# Designing a minibinder for a TetR/AcrR family regulator

The binder covers a mostly helical surface of a TetR/AcrR family transcriptional regulator from Actinomycetes, where nonpolar side chains mingle with charged ones. Every structure and outcome here comes from prediction rather than experiment.

Target sequence: MSTDEHTSRVNASRRQSRARVITMARILLPTWDGSLPALTAELRREAGLTDGAFRTLFPGDRDLLHAVDHELLEECAQRVRSAAESFDPQAHPGEAPEVAISAALAQARPLDWSSLTIRLRERQLAASTGARSEDVIESERAFLPALLEAFELLLSRIGRRFEWQPALGVRVVILTYERSFESWIASGGNEKSFPESSYVRHTLPALLLGVSRPQD

Starting binder, 64 residues: PPNLTPAERARAQAAREVREFRPLLRQLVEDLREYGADPEDVRVVAARATRSFFSSVRAFLRRQ

Predicted complex (target, then binder):
């Protein structure tokens, strides 16, 4: 086996192991009530990895959480982009802009129940480890261009664009979506009805309008 | 209460949404600050969000 073939096989094996760990983490996180070190130990055991092999994939416990977030935010951008591409402004003739935005958000489900639950659990785990905001900001900055592109496309379908500081506008939308979900669950709401909540129908559209302007 | 008129129901809904919005906005401001956003930009976004939200509430009440 050539050196190039060996390197390629090792890299493919690492990618497969990494993907397997991330998949298992997404399954465990929604109901995990232990510590972050305990979670990584369980993931290492379930994946059949030595401690050294696991740390090659995820040098620190925060790297695992960043990898999960990376996947969720990429899926978020894809959902928003898909909704924007299929959005028919003529389906809402004469309606206020917030109604169109509400319909698009309900269709897109930028963060579905699984993603929202995982991210809520991660914030709880991060608080218990003393993780700093800088680590979270660095991770999300890598995906901001994809999210910005997707939300700009969505806004353009209703004749709007982000006002100033588009990166801040996107962050406002994502953070508010997550916090609204927390409030919805805390009030006894369920996944099926969240898109119909006042948060998705009124609050989020109002915020999106507040950080955007007519395109011309 | 089960005897509310449509106008009274609309006002009650608006009041609930205002009650829910304020802590949400506070949390948003804190999150943005933790992410290192410029304090002036956070103030501007919060003001814009608030203005837009209450404009939406007024429009809802007019339609009822």
């Amino acid at each position: 086996m050539s050196t190039d073939e060996h390197t390629s096989r090792v890299n493919a094996s690492r990618r497969q192991s990494r993907a397997r760990v991330i998949t298992m983490a997404r399954i465990l996180l929604p109901t995990w009530d232990g510590s972050l070190p305990a979670l990584t130990a369980e993931l290492r055991r379930e994946a059949g990895l030595t401690d050294g092999a696991f740390r090659t994939l995820f040098p620190g416990d925060r790297d695992l959480l960043h990898a999960v977030d990376h996947e969720l935010l990429e899926e978020c951008a894809q959902r928003v982009r898909s909704a924007a591409e299929s959005f028919d402004p003529q389906a809402h003739p004469g309606e206020a802009p917030e109604v169109a935005i509400s319909a698009a958000l309900a269709q897109a489900r930028p963060l579905d129940w699984s993603s929202l639950t995982i991210r809520l659990r991660e914030r709880q785990l991060a608080a218990s480890t003393g993780a700093r905001s800088e680590d979270v900001i660095e991770s999300e900055r890598a995906f901001l261009p994809a999210l910005l592109e997707a939300f700009e496309l969505l806004l353009s379908r209703i004749g709007r664009r982000f006002e100033w500081q588009p990166a801040l506008g996107v962050r406002v939308v994502i953070l508010t979506y997550e916090r609204s979900f927390e409030s919805w669950i805390a009030s006894g709401g369920n996944e099926k009805s969240f898109p119909e909540s006042s948060y998705v129908r009124h609050t989020l559209p109002a915020l999106l309008l507040g950080v955007s302007r007519p395109q011309d | 209460p089960p005897n509310l008129t449509p106008a009274e129901r609309a006002r009650a809904q608006a009041a609930r949404e205002v009650r829910e919005f304020r802590p949400l906005l506070r949390q948003l401001v804190e999150d943005l600050r933790e992410y290192g956003a410029d304090p002036e930009d956070v103030r501007v976004v919060a003001a814009r969000a608030t203005r837009s939200f209450f404009s939406s509430v007024r429009a809802f009440l007019r339609r009822q």

Substitutions are always in the binder, and the partners they touch belong to the target. Each round is compared with the best design so far, which carries forward until beaten.

## Round 1

Glu34, in helix 1, makes a backbone hydrogen bond with Ser133. Arg48, in helix 2, forms a salt bridge with Glu163 and lies against Trp164 and Gly210. What does Glu34Asn/Arg48Gly do?

The modelled interface deteriorates sharply. Asn34 only grazes Ile137, and Gly48 has no side chain to reach Glu163 or Trp164. Either loss could be responsible.

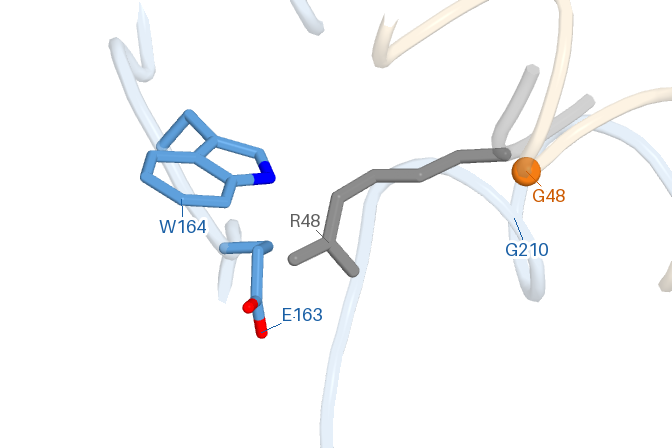
Arg48Gly near Glu163, Trp164 and Gly210, with the old side chain gray, the new orange and target residues blue, as in all close-ups. Throughout, dashed lines are the polar contacts of just the one model drawn; a bond that most other predictions lack is treated as absent in the text.

## Round 2

Gln27, in helix 1, rests against Arg179. How does Gln27Trp fare?

It is predicted to bind more weakly. Trp27 touches Leu175 and Arg179, but the binder's Asp31 loses both and pairs with Arg171 instead. The bulky ring probably displaces a useful neighbor.

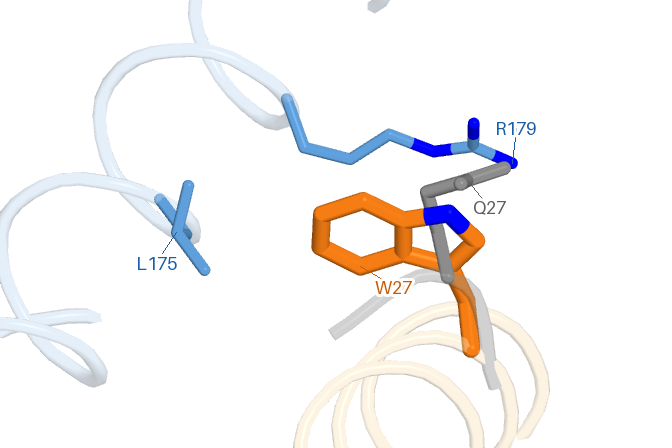
Gln27Trp with Leu175 and Arg179.

## Round 3

In helix 1, Glu20 hydrogen-bonds to Ser198 and touches Tyr199, while Leu24 meets Thr176, Arg179 and Tyr199. What follows from Glu20Gly/Leu24Met?

Binding becomes far less likely, by the model. Gly20 makes no lasting contact, and Met24 keeps only Tyr199. Thinner packing may contribute, as may glycine's tendency to loosen helices.

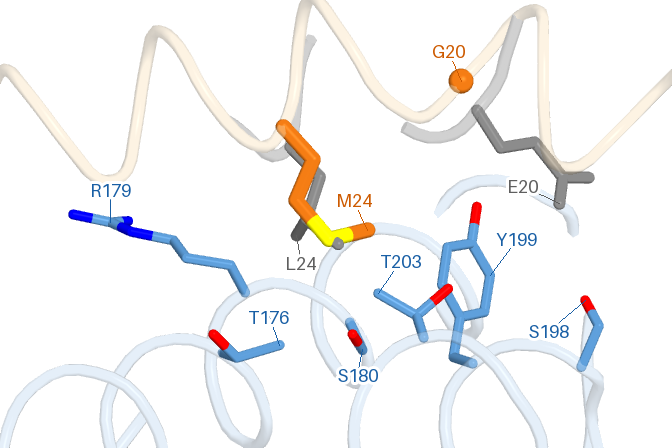
Glu20Gly/Leu24Met near Thr176, Arg179, Ser198 and Tyr199.

## Round 4

Glu34 still bonds to Ser133, and Arg48 to Glu163. What happens with the branched side chains of Glu34Thr/Arg48Ile?

The pair is computed to be strongly unfavorable. No reliable placement of the binder emerges, so contacts cannot explain the result, although isoleucine cannot form a salt bridge.

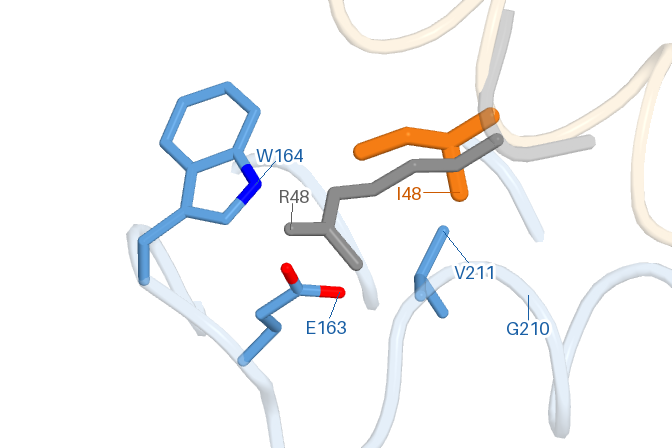
Arg48Ile near Glu163, Trp164 and Gly210.

## Round 5

What if Glu34Arg alone reverses the charge beside Ser133?

The binder is less likely to bind, by the model. Arg34 merely brushes Glu134 and Ile137, with no salt bridge, and the Ser133 bond disappears. Glutamate seems to fit this edge better.

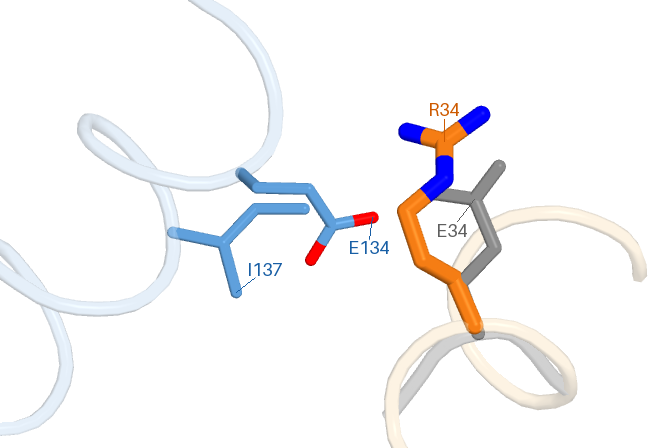
Glu34Arg near Glu134 and Ile137, with the old binder laid onto the new pose.

## Round 6

Tyr35, in helix 1, contacts Val136, Ile137, Arg171 and Leu175. Val44, in helix 2, touches Trp164. How does Tyr35Arg/Val44Glu compare?

The modelled interface improves, and both substitutions are kept. Arg35 retains Ile137 and Leu175 and forms a salt bridge with Glu140, despite the like charge of the target's nearby Arg119. Glu44 still meets Trp164. The bridge is a plausible cause, though neither substitution is tested alone.

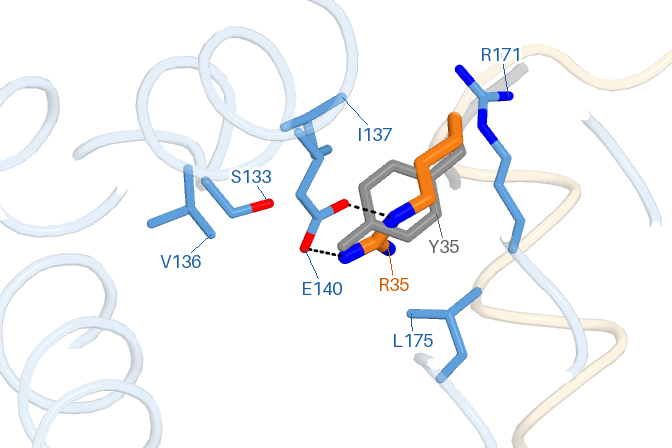
Tyr35Arg among Val136, Ile137, Glu140, Arg171 and Leu175.

## Round 7

In helix 1, Gln13 has no stable partner, while Leu28 sits against Val172 and Leu175. What does Gln13Asn/Leu28Ile bring?

Predicted binding weakens. Asn13 also lacks a partner, Ile28 trades Val172 for Thr176, and the binder's Arg35 loses Leu175. Shifted packing may matter, but Asn13 could also contribute.

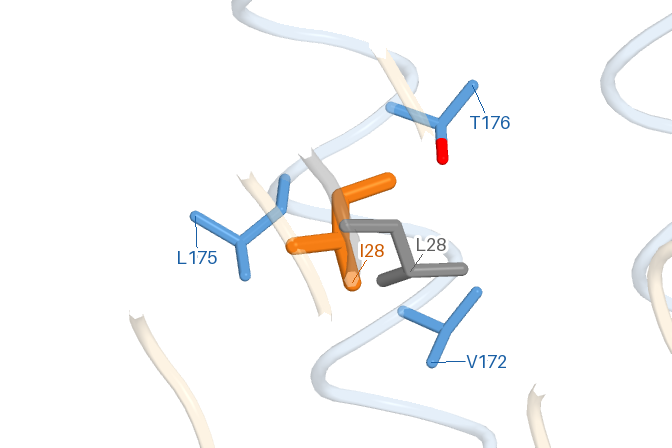
Leu28Ile with Val172, Leu175 and Thr176.

## Round 8

Arg22, in helix 1, makes no regular target contact, while Glu34 now engages Ser133 and Ile137. What comes of Arg22Pro/Glu34Arg?

The design is far less likely to bind, by the model, and its position is uncertain. Arg34 was already computed to be unfavorable, and a mid-helix proline probably adds a distortion.

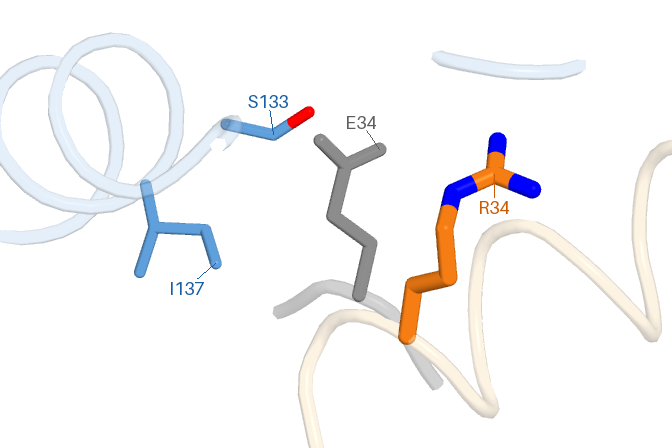
Glu34Arg near Ser133 and Ile137.

## Round 9

Glu17, in helix 1, touches Ser198 and hydrogen-bonds to His202. Ala47, in helix 2, has no steady partner. How does Glu17Asp/Ala47Arg do?

It is predicted to bind more tightly and becomes the best design so far. Asp17 and the binder's Gln13 hydrogen-bond to Ser198, Glu20 to Tyr199, and Arg48 to the Gly210 backbone. The shorter acid may let helix 1 settle, although Arg47, still without a partner, could help indirectly.

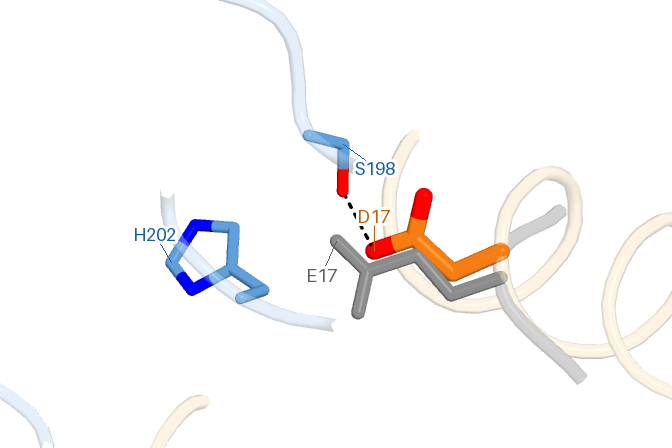
Glu17Asp with Ser198 and His202.

## Round 10

Along helix 1, Leu24 contacts Thr176, Arg179 and Tyr199, and Leu32 contacts Leu168 and Leu175. What is the effect of Leu24Gln/Leu32Gly?

The modelled interface deteriorates badly, leaving no dependable arrangement to inspect. Making one leucine polar and removing the other's side chain probably sacrifices hydrophobic burial.

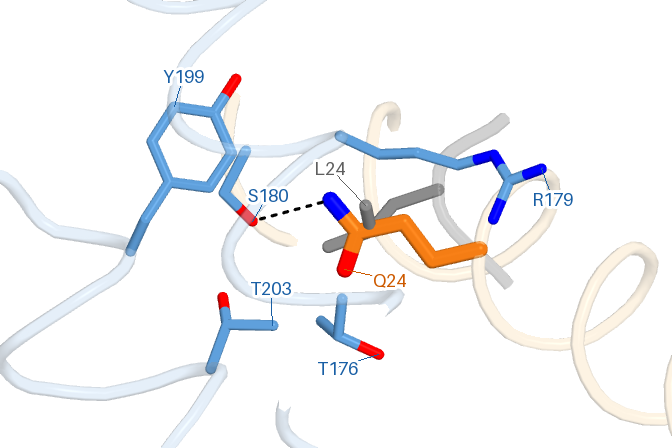
Leu24Gln near Thr176, Arg179 and Tyr199.

## Round 11

Leu32 lies against Leu168 and Leu175, while Arg48 engages Glu163, Trp164 and Gly210. What about aromatic rings at both, in Leu32Tyr/Arg48Tyr?

They are computed to be highly unfavorable. The binder cannot be placed with confidence, so crowding at 32 and lost charge at 48 remain conjectures.

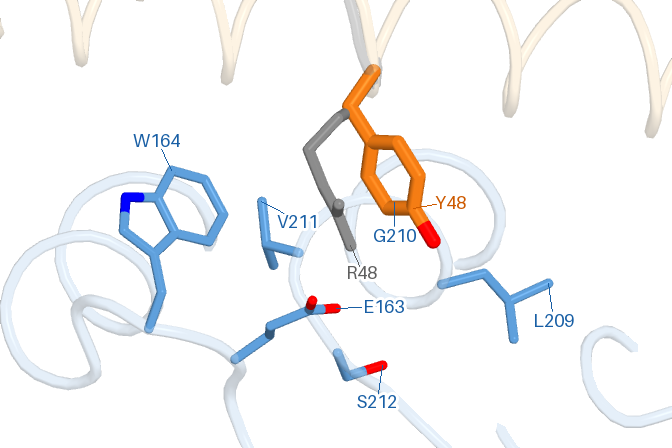
Arg48Tyr near Glu163, Trp164 and Gly210, with the variant laid onto the earlier design's pose.

## Round 12

Phe21, in helix 1, lightly touches Thr203 and Leu207, and Leu28 meets Val172 and Leu175. Where does Phe21Gln/Leu28His lead?

Predicted binding is much weaker, with no trustworthy geometry. Polar side chains presumably suit these largely nonpolar partners poorly.

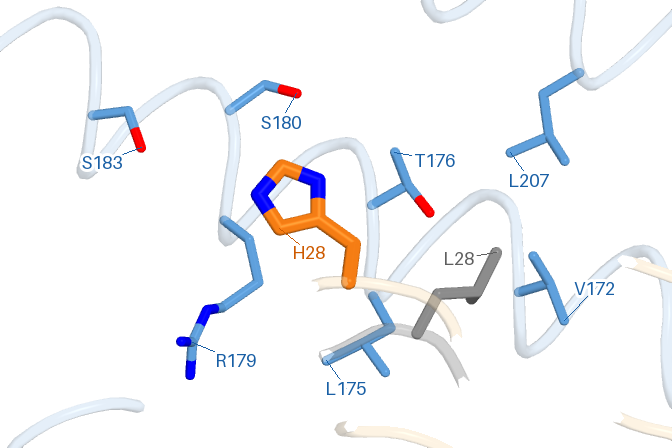
Leu28His near Val172, Leu175 and Thr176.

## Round 13

Phe21 skims Thr203 and Leu207, while Arg48 holds Glu163, Trp164 and Gly210. How does the conservative pair Phe21Trp/Arg48Lys perform?

By the model, it is much less likely to bind. Trp21 rests on Thr203, and Lys48 keeps Glu163 and Trp164 but loses Gly210. Retaining the salt bridge is not enough here; either the larger ring or the loss of arginine's shape could be the cause.

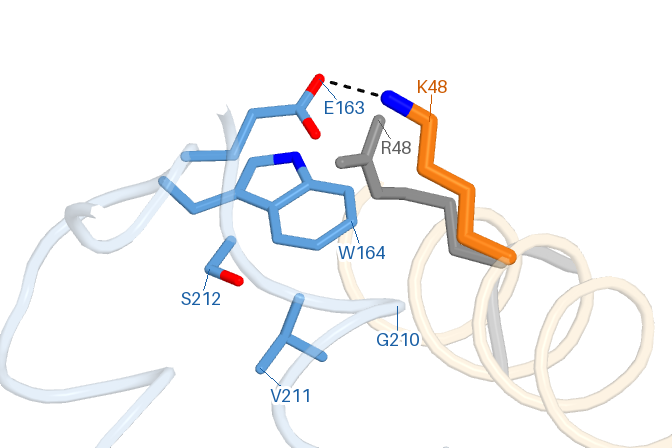
Arg48Lys with Glu163, Trp164 and Gly210.

## Round 14

Asp41, in helix 2, makes only slight contact with Trp164, Gln165 and Leu168. What does one extra methylene, Asp41Glu, change?

The modelled interface deteriorates greatly. Glu41 presses against Trp164 and Leu168, while the binder's Arg35 loses Glu140, Asp31 loses Leu175 and Gln13 loses Ser198. The longer side chain may shift the whole binder.

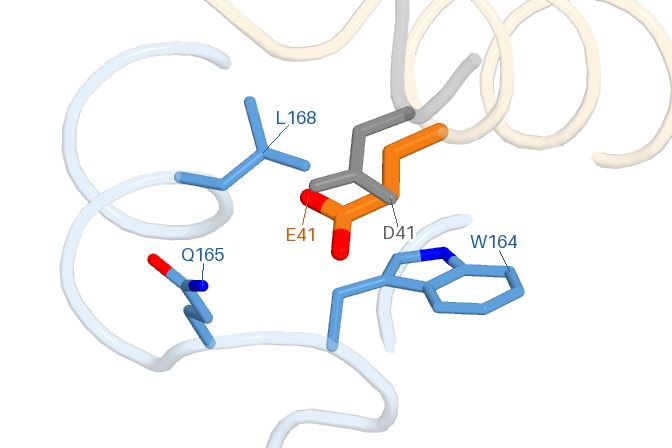
Asp41Glu with Trp164, Gln165 and Leu168.

## Round 15

Asp17 hydrogen-bonds to Ser198, and Leu28 contacts Val172 and Leu175. What results from Asp17Arg/Leu28Ile?

Predicted binding is about unchanged, and the pair is not kept. Arg17 lies against His202, Ile28 again swaps Val172 for Thr176, and the hydrogen bonds gained in round 9 vanish. Those bonds may be dispensable, or the new packing may offset their loss.

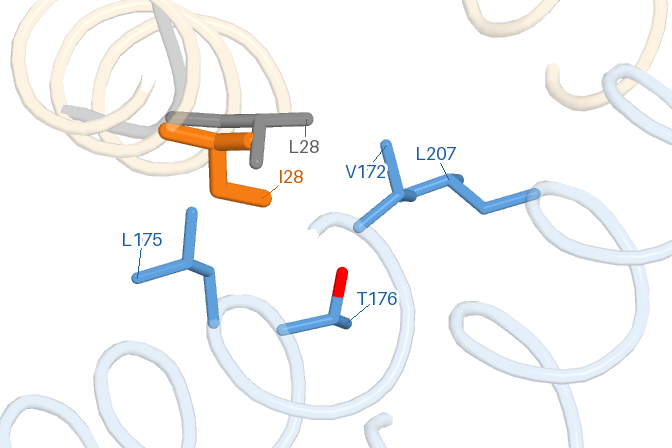
Leu28Ile beside Val172, Leu175 and Thr176.

## Round 16

Ala49, in helix 2, touches Leu207. What does Ala49Leu do?

It is computed to be favorable and is kept. Leu49 reaches Val172 as well as Leu207, and the binder's Ser56 gains Glu98 and Ala206, although a few contacts elsewhere lapse. Leucine probably fills hydrophobic space that alanine leaves empty.

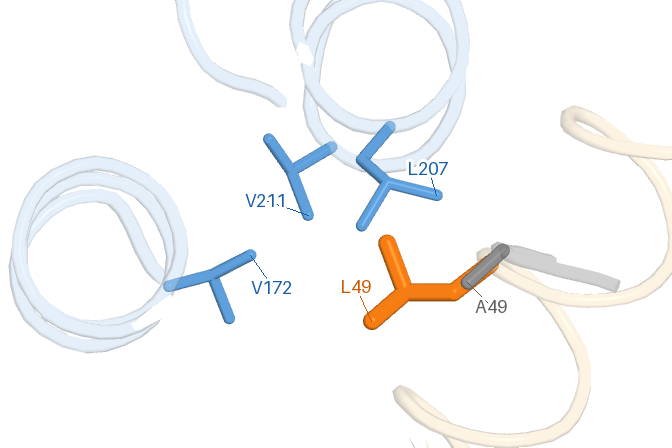
Ala49Leu with Val172, Leu207 and Val211.

## The resulting design

The best design overall carries Glu17Asp/Tyr35Arg/Val44Glu/Ala47Arg/Ala49Leu. It is far more likely to bind than the start, by the model, and its predicted interface is confident.

Final sequence: PPNLTPAERARAQAARDVREFRPLLRQLVEDLRERGADPEDVREVARRLTRSFFSSVRAFLRRQ

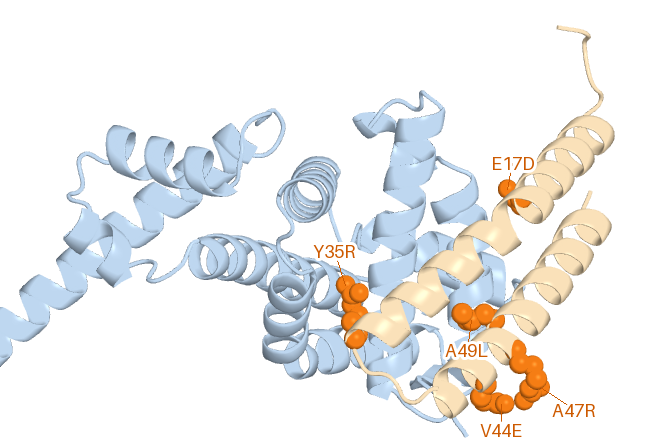
The final complex, target pale blue and binder pale orange, with side chains that differ from the start as orange spheres.

## What this target wants

The predictions favor a hydrophobic core, with binder Leu28, Leu32, Val45 and Leu49 covering the target's Leu168, Val172, Leu175 and Leu207, and Leu24 alongside at Arg179. Around it they favor matched charges: binder Asp31 with Arg179, Arg35 with Glu140, and Arg48 with Glu163 beside Trp164. Binder position 41 does better with aspartate than glutamate, and 34 with glutamate than arginine. Position 17, near the target's Ser198 and His202, appears more tolerant.

The predictions argue against tryptophan at 27, and against glycine, proline or polar replacements for core residues in the helices. Every variant replacing Arg48 also fares much worse in the model. Apart from the warning at 27, these last cautions rest on paired substitutions, so the cost of each alone is uncertain.